How does a binder grip a surface where greasy side chains sit among charges of both signs? This mostly helical site, on an RNA-binding S4 domain-containing protein from Lysinibacillus, offers leucine, valine and methionine to cover, beside aspartates and lysines that need water or a polar partner. Our binder is a 126-residue nanobody. Every verdict on binding, like every structure here, is computed rather than measured.

The target: MFLKPEEQLEIIQKGVDKIVNEGEMLAKFDHSSKKQIPDNIPSMLIEIGKESVLDIIPSLIAKNYIKSKSEFMRLIKQNDVSLNGGKLTVDDTDKILMNEEVLQIGKKRFIRFIK

The starting nanobody: QVQLVESGGGLVQAGGSLRLSCAVSGRSISRLAVGWFRQAPGKEREFVAGISMASGTTYVADSAKGRFTISRDNAKNSVYLQMDSLKPEDTALYYCAAFYYLPGDTVDPPEDYYYWGQGTQVTVSS

The two are predicted to dock like this:
């Protein structure tokens, strides 16, 4: 038996597409995406000169996204923090944040960065 | 991607001195706090001294105050622990450790350190 992945998706999608082509969102038929960013996530302005993951930690605390730096670092070590869907490591804390990147902390907390 | 390599341990008589060195390599070294911890057999790892690589601000545990001095050489990316007036109770495996420091961070909990060296043995004979 040899079905291409797009053929399997096509069979499932044809049942959904009769409904979806009348204006529904793509999210339900996109079975390749396991990571979903909620609509209307909050934004955080990135200050010039304080543009790394490390630099934003005080702001994350001030806005109650995390309770402390220690909590944030523990969550990173547990693979519970992602940036644009890629898991952060301790080494990534010195990386410079880019405009429109999305930080996910745990399952429910998402922040979009604006520069 | 930060790596730490200790050196300078050894055997010394009580009252003597040793200088431990920690060579630091990797990215963003200037943003690290670097600390020395020690662990004697059967005891918990304890903070000895630490330094912010950016500011040079030092932190020394009460058990080491007046006897141990921590310093840095940013040109060599190295941190030093000068240990004077050594006592048998200073016998331990000494570790260099580091984490990315923000103002207001505490420096003595070992669980906040992400990078650890292999350790260097210090043995103080009576």
């Amino acid at each position: 038996m040899f079905l291409k992945p797009e053929e399997q998706l096509e069979i499932i999608q044809k049942g959904v597409d009769k409904i979806v082509n009348e204006g529904e969102m793509l999210a339900k038929f996109d079975h390749s995406s396991k990571k979903q960013i909620p609509d209307n996530i909050p934004s955080m302005l990135i200050e010039i000169g304080k543009e790394s993951v490390l630099d934003i930690i005080p702001s994350l605390i001030a806005k109650n996204y995390i309770k402390s730096k220690s909590e944030f670092m523990r969550l990173i070590k547990q693979n519970d923090v992602s940036l644009n869907g890629g898991k952060l490591t301790v080494d990534d804390t010195d990386k410079i944040l880019m405009n429109e990147e999305v930080l996910q902390i745990g399952k429910k907390r998402f922040i979009r960065f604006i520069k | 991607q930060v790596q730490l390599v200790e050196s300078g341990g050894g055997l010394v008589q009580a009252g003597g001195s040793l200088r431990l060195s920690c060579a630091v390599s990797g990215r963003s070294i200037s943003r690290l706090a670097v600390g020395w911890f020690r662990q004697a057999p059967g005891k918990e790892r304890e903070f000895v001294a630490g330094i912010s690589m950016a500011s040079g601000t030092t932190y020394v545990a009460d058990s080491a105050k007046g006897r141990f001095t921590i310093s840095r050489d940013n040109a060599k990316n190295s941190v030093y622990l000068q240990m004077d007036s050594l006592k048998p109770e200073d016998t331990a495996l000494y570790y260099c450790a580091a984490f990315y420091y923000l103002p207001g961070d505490t420096v003595d909990p070992p669980e906040d350190y992400y990078y650890w060296g292999q350790g260097t043995q210090v043995t103080v004979s009576s």

Numbering runs sequentially along each chain, without an antibody scheme. Each round edits the incumbent, the best binder so far.

We begin with R27S in CDR1. The binder's Arg27 forms a salt bridge with target Asp94 and a hydrogen bond to the backbone of target Asp91. Suppose a colleague expects serine to bind more poorly: do you agree?

Prediction: Yes, it binds more poorly. Serine hydrogen-bonds to Asp94, but both original links go, and binder Leu102 loses contact with target Pro58. Arginine's charge and reach probably both matter.

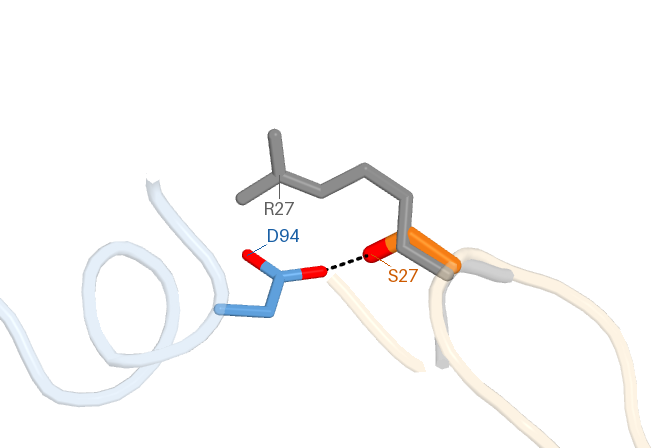
R27S near target Asp94, with the old binder laid onto the new pose, the old side chain gray, the new one orange and the target blue. In every panel, a dashed line is a polar contact in that particular model; the discussion ignores those that don't recur across predictions.

In CDR3, binder Tyr115 rests against target Val90 and Asp91 and hydrogen-bonds to the latter. Good or bad for binding: Y115L?

Prediction: Very bad. The variant has no reliable pose, so we can only infer that leucine misses tyrosine's broad ring, its hydroxyl or both.

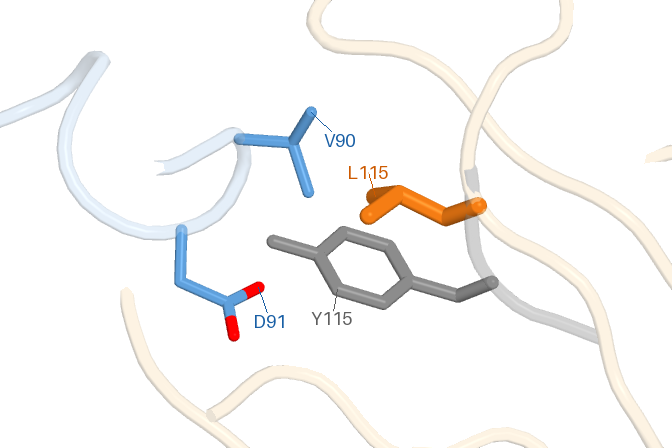
Y115L beside target Val90 and Asp91.

The binder's Arg31, in CDR1, hydrogen-bonds to target Ser52, lies against Leu54 and pairs with the charge of Asp55. Does binding rise after R31M?

Prediction: No, it falls sharply, and the binder cannot be placed with confidence. Methionine resembles arginine's greasy stem but lacks its charged tip, which is the likely loss.

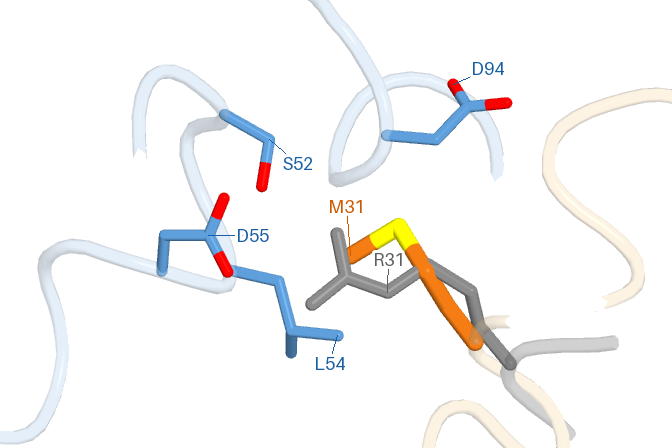
R31M with target Ser52, Leu54, Asp55 and Asp94.

The binder's Tyr101, in CDR3, only grazes target Leu54 and Lys69. Is Y101T worth synthesizing for tighter binding?

Prediction: No, it probably binds worse. Threonine grazes the same pair, while binder Ser28 loses its packing against target Asp94. The ring may help shape the loops.

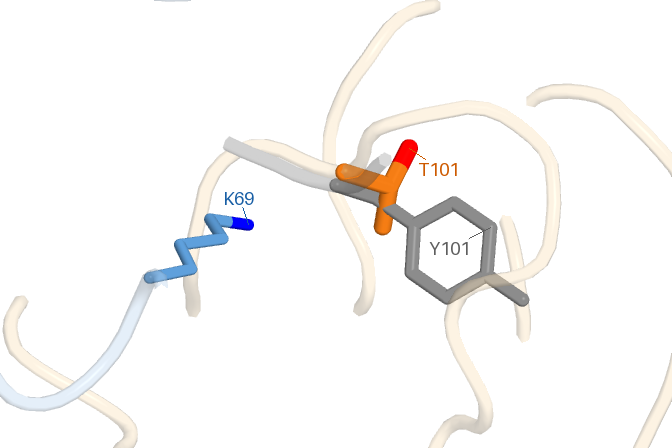
Y101T near target Lys69.

Further along CDR3, binder Tyr114 covers target Met73 and Val90. Would we regret ordering Y114L?

Prediction: Probably, since binding gets worse. No trustworthy pose emerges, but the result suggests that hydrophobic character alone cannot replace this flat ring.

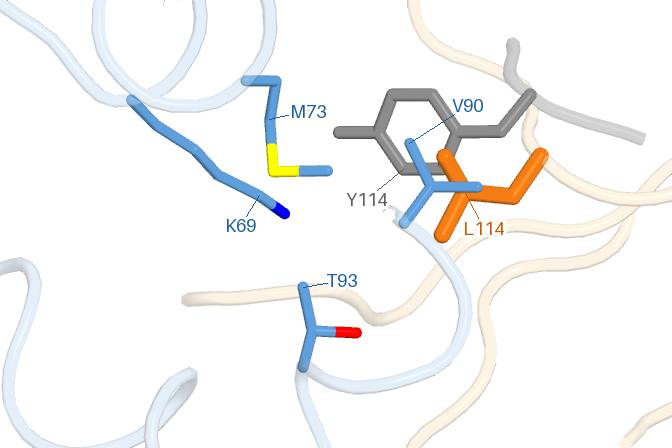
Y114L with target Lys69, Met73, Val90 and Thr93.

The binder's Pro109, also in CDR3, makes no lasting contact with the target. Our colleague thinks P109D will weaken binding. Is that so?

Prediction: No, it binds more strongly, and P109D joins the incumbent. Aspartate makes no lasting contact either. Elsewhere, binder Tyr100 gains packing against target Asp94, while binder Tyr115 loses it against target Val90. Releasing proline's backbone constraint may let the loop settle differently, though the contacts do not establish a cause.

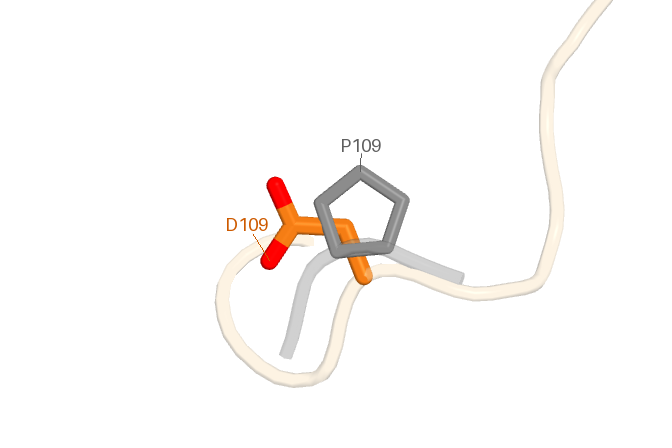
P109D, with no target residue close enough to draw.

In this new incumbent, Arg27 keeps its bonds to target Asp91 and Asp94 and also leans on Asp94. Is R27A good or bad for binding?

Prediction: Bad. Alanine hardly reaches Asp94, and although binder Tyr115 regains target Val90, that apparently cannot repay the lost salt bridge and hydrogen bond.

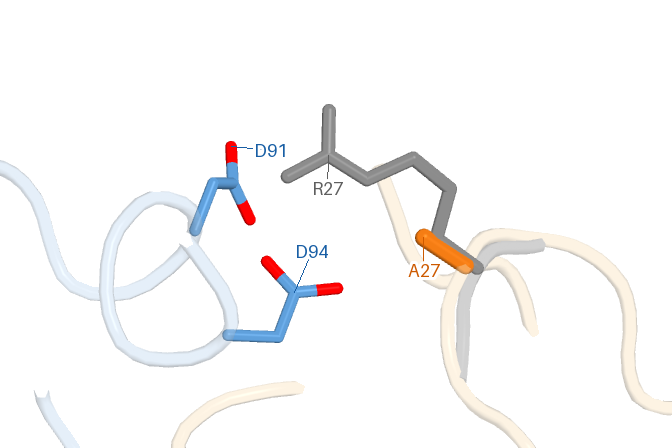
R27A beside target Asp91 and Asp94.

The binder's Asp105, in CDR3, sits against target Lys69 and forms a salt bridge with it. Will binding rise with D105I?

Prediction: No, it drops steeply, and the pose is uncertain. Isoleucine offers nothing to lysine's positive charge, so the missing ion pair is a plausible cause.

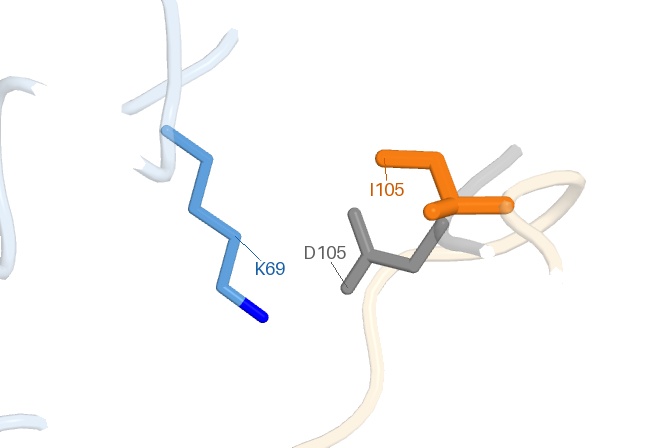
D105I near target Lys69, with the variant laid onto the earlier design's pose.

The binder's Leu102, in CDR3, nestles among target Leu54, Ile57, Pro58 and Lys69. If we want tighter binding, should we make L102M?

Prediction: No, it probably binds far worse. Methionine keeps the other contacts but loses Leu54. Branched leucine seems to fill this hydrophobic patch better than a flexible, unbranched chain of similar size.

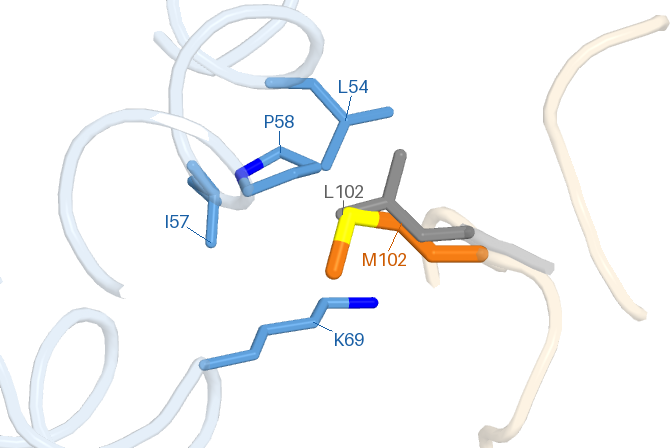
L102M among target Leu54, Ile57, Pro58 and Lys69.

Return to binder Arg27, which spans target Asp91 and Asp94. Is R27H an order we would regret?

Prediction: Probably, as binding gets much worse. Histidine merely brushes Asp94, though binder Arg31 picks up a hydrogen bond to target Ser52. Like serine and alanine, histidine is shorter than arginine and usually neutral, which may explain the direction of the change, if not its size.

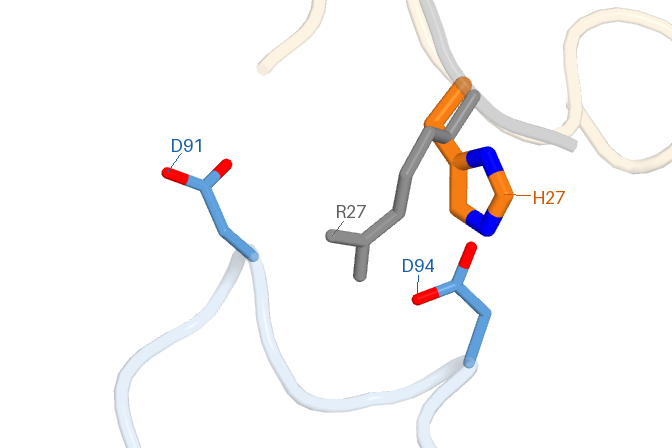
R27H beside target Asp91 and Asp94.

The binder's Phe99, early in CDR3, has only a glancing contact with target Lys69. Is it true, as our colleague suspects, that F99M binds more poorly than the incumbent?

Prediction: No, it binds far more strongly, and the incumbent now carries F99M/P109D. Methionine has no persistent target contact, but binder Tyr115 again rests on target Val90. Perhaps a slimmer, more flexible side chain lets CDR3 seat better. That contact also returns with R27A, so it is no guarantee of a gain.

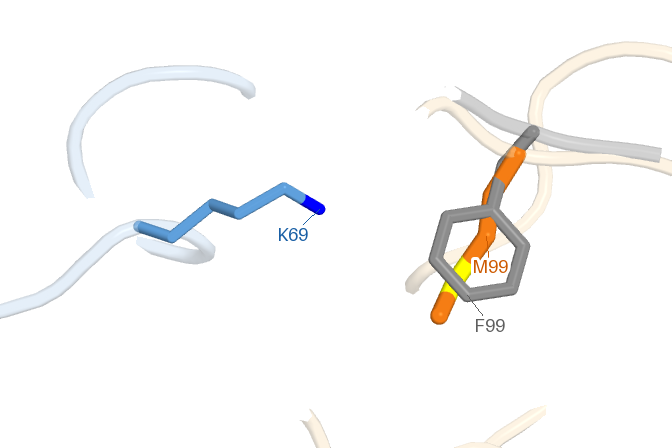
F99M near target Lys69.

Next door, binder Tyr100 presses against target Leu54, Thr93 and Asp94, and its backbone hydrogen-bonds to target Lys69. Good or bad: Y100L?

Prediction: Bad, by a wide margin. Leucine keeps the backbone bond and Thr93 but trades Leu54 and Asp94 for target Met73. Binder Arg27 loses its bond to target Asp91, and binder Ser28 lets go of Asp94. The ring may therefore help hold CDR1 against the target.

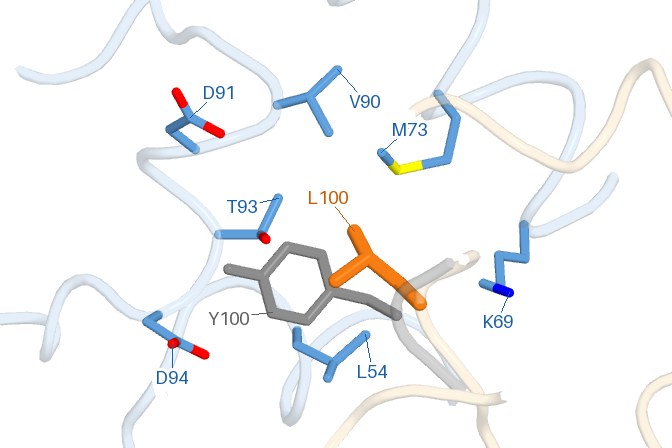
Y100L with target Leu54, Lys69, Met73, Val90, Asp91, Thr93 and Asp94.

Y100V puts a smaller, branched side chain where that same tyrosine meets target Leu54, Thr93 and Asp94. Does binding rise?

Prediction: No, it falls a long way. Valine touches target Leu54, Met73 and Thr93 and keeps the backbone bond, but misses Asp94. Binder Arg27 and Ser28 again lose hydrogen bonds, suggesting that neither aliphatic replacement supports CDR1 as the ring does.

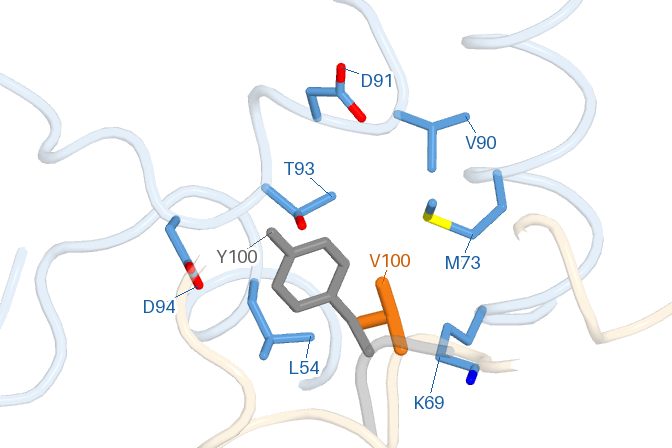
Y100V with target Leu54, Lys69, Met73, Val90, Asp91, Thr93 and Asp94.

The binder's Ala33, in CDR1, has no consistent contact with the target. Is A33F worth making for a tighter grip?

Prediction: No, it probably binds much worse. Phenylalanine finds no steady partner on the target either. Binder Arg31 comes off target Leu54, while binder Tyr114 leaves target Lys77 and gains a hydrogen bond to target Lys69. The added bulk likely displaces the neighboring loops.

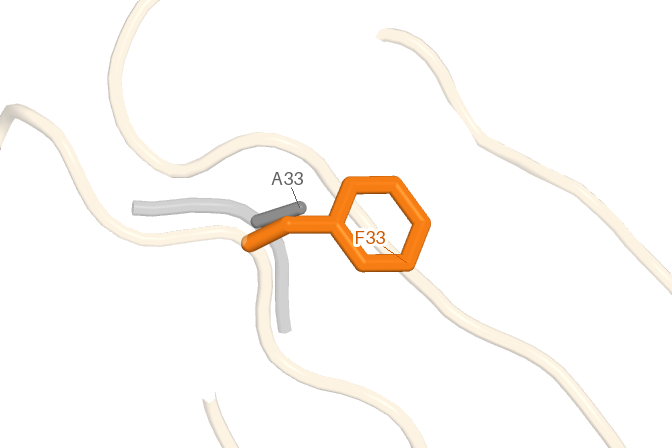
A33F, with no target residue near enough to show.

In the incumbent, Tyr114 lies across target Met73, Lys77 and Val90. Would you regret ordering Y114W?

Prediction: Probably, because binding is far weaker. Tryptophan touches the same residues, so the contacts do not explain the loss. Together with Y114L, this hints at a need for tyrosine's particular shape or hydroxyl.

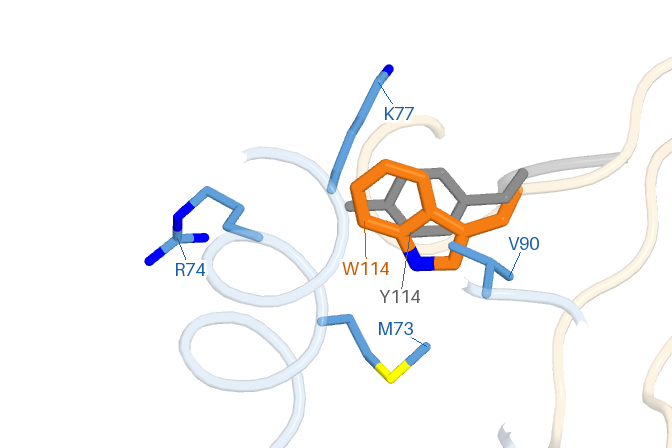
Y114W with target Met73, Arg74, Lys77 and Val90.

The binder's Tyr115 now contacts target Val90 and hydrogen-bonds to target Asp91. Our colleague expects Y115S to bind more poorly. What is your opinion?

Prediction: It does bind more poorly, and greatly so. Serine makes no stable target contact, and binder Tyr114 loses target Met73 and Lys77. A hydroxyl seems of little use without the ring that carries it to the target.

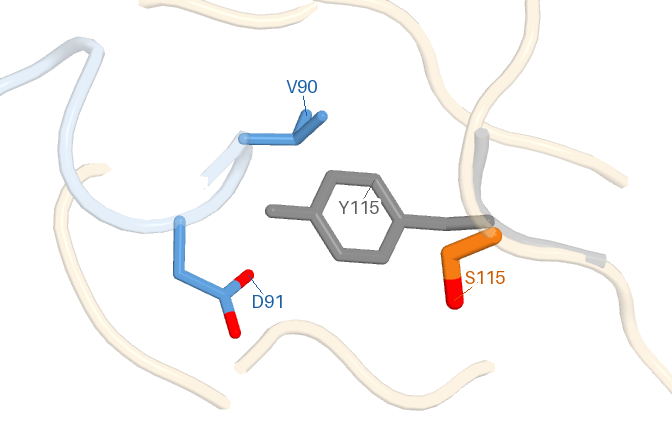
Y115S beside target Val90 and Asp91.

Y100F removes the hydroxyl from binder Tyr100, whose packing partners are target Leu54, Thr93 and Asp94. Is that good or bad for binding?

Prediction: Neither, as binding is about the same, and the incumbent stays. Phenylalanine preserves those contacts and the backbone bond to target Lys69. Set beside leucine and valine, it suggests that the ring does the work here.

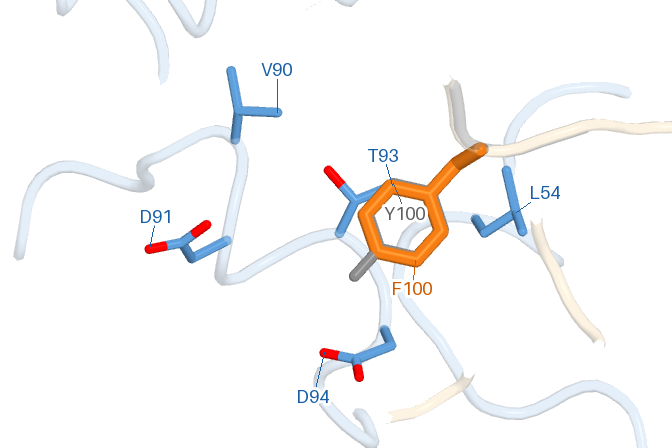
Y100F with target Leu54, Val90, Asp91, Thr93 and Asp94.

The best design overall is F99M/P109D, predicted to bind far better than the starting nanobody, with a confidently modelled interface.

Its sequence: QVQLVESGGGLVQAGGSLRLSCAVSGRSISRLAVGWFRQAPGKEREFVAGISMASGTTYVADSAKGRFTISRDNAKNSVYLQMDSLKPEDTALYYCAAMYYLPGDTVDDPEDYYYWGQGTQVTVSS

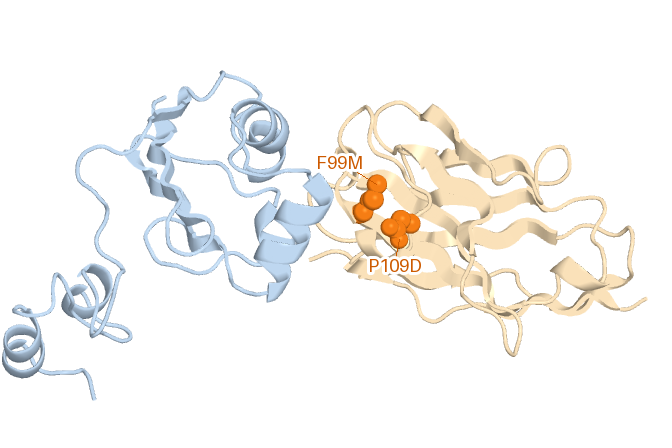
The final complex, with the target pale blue, the binder pale orange and the side chains changed by F99M/P109D as orange spheres.

So what does this target want? The predictions favor matched charges: binder Arg27 against target Asp94, binder Arg31 against target Asp55, and binder Asp105 against target Lys69. Binder Ser28 and Asp112 add hydrogen bonds to target Asp94 and Ser70 respectively, though no round tests them.

For packing, they favor specific shapes on the binder: branched Leu102 in the patch around target Leu54, a tyrosine or phenylalanine ring at position 100, and Tyr114 and Tyr115 over the surface formed by target Met73, Lys77, Val90 and Asp91. They argue against neutralizing the salt bridges, shrinking the aromatics at binder positions 100, 101, 114 and 115, or adding bulk at 33 and 114. The predicted gains come from binder Met99 and Asp109, which make no steady target contact and may instead help CDR3 present the side chains that do.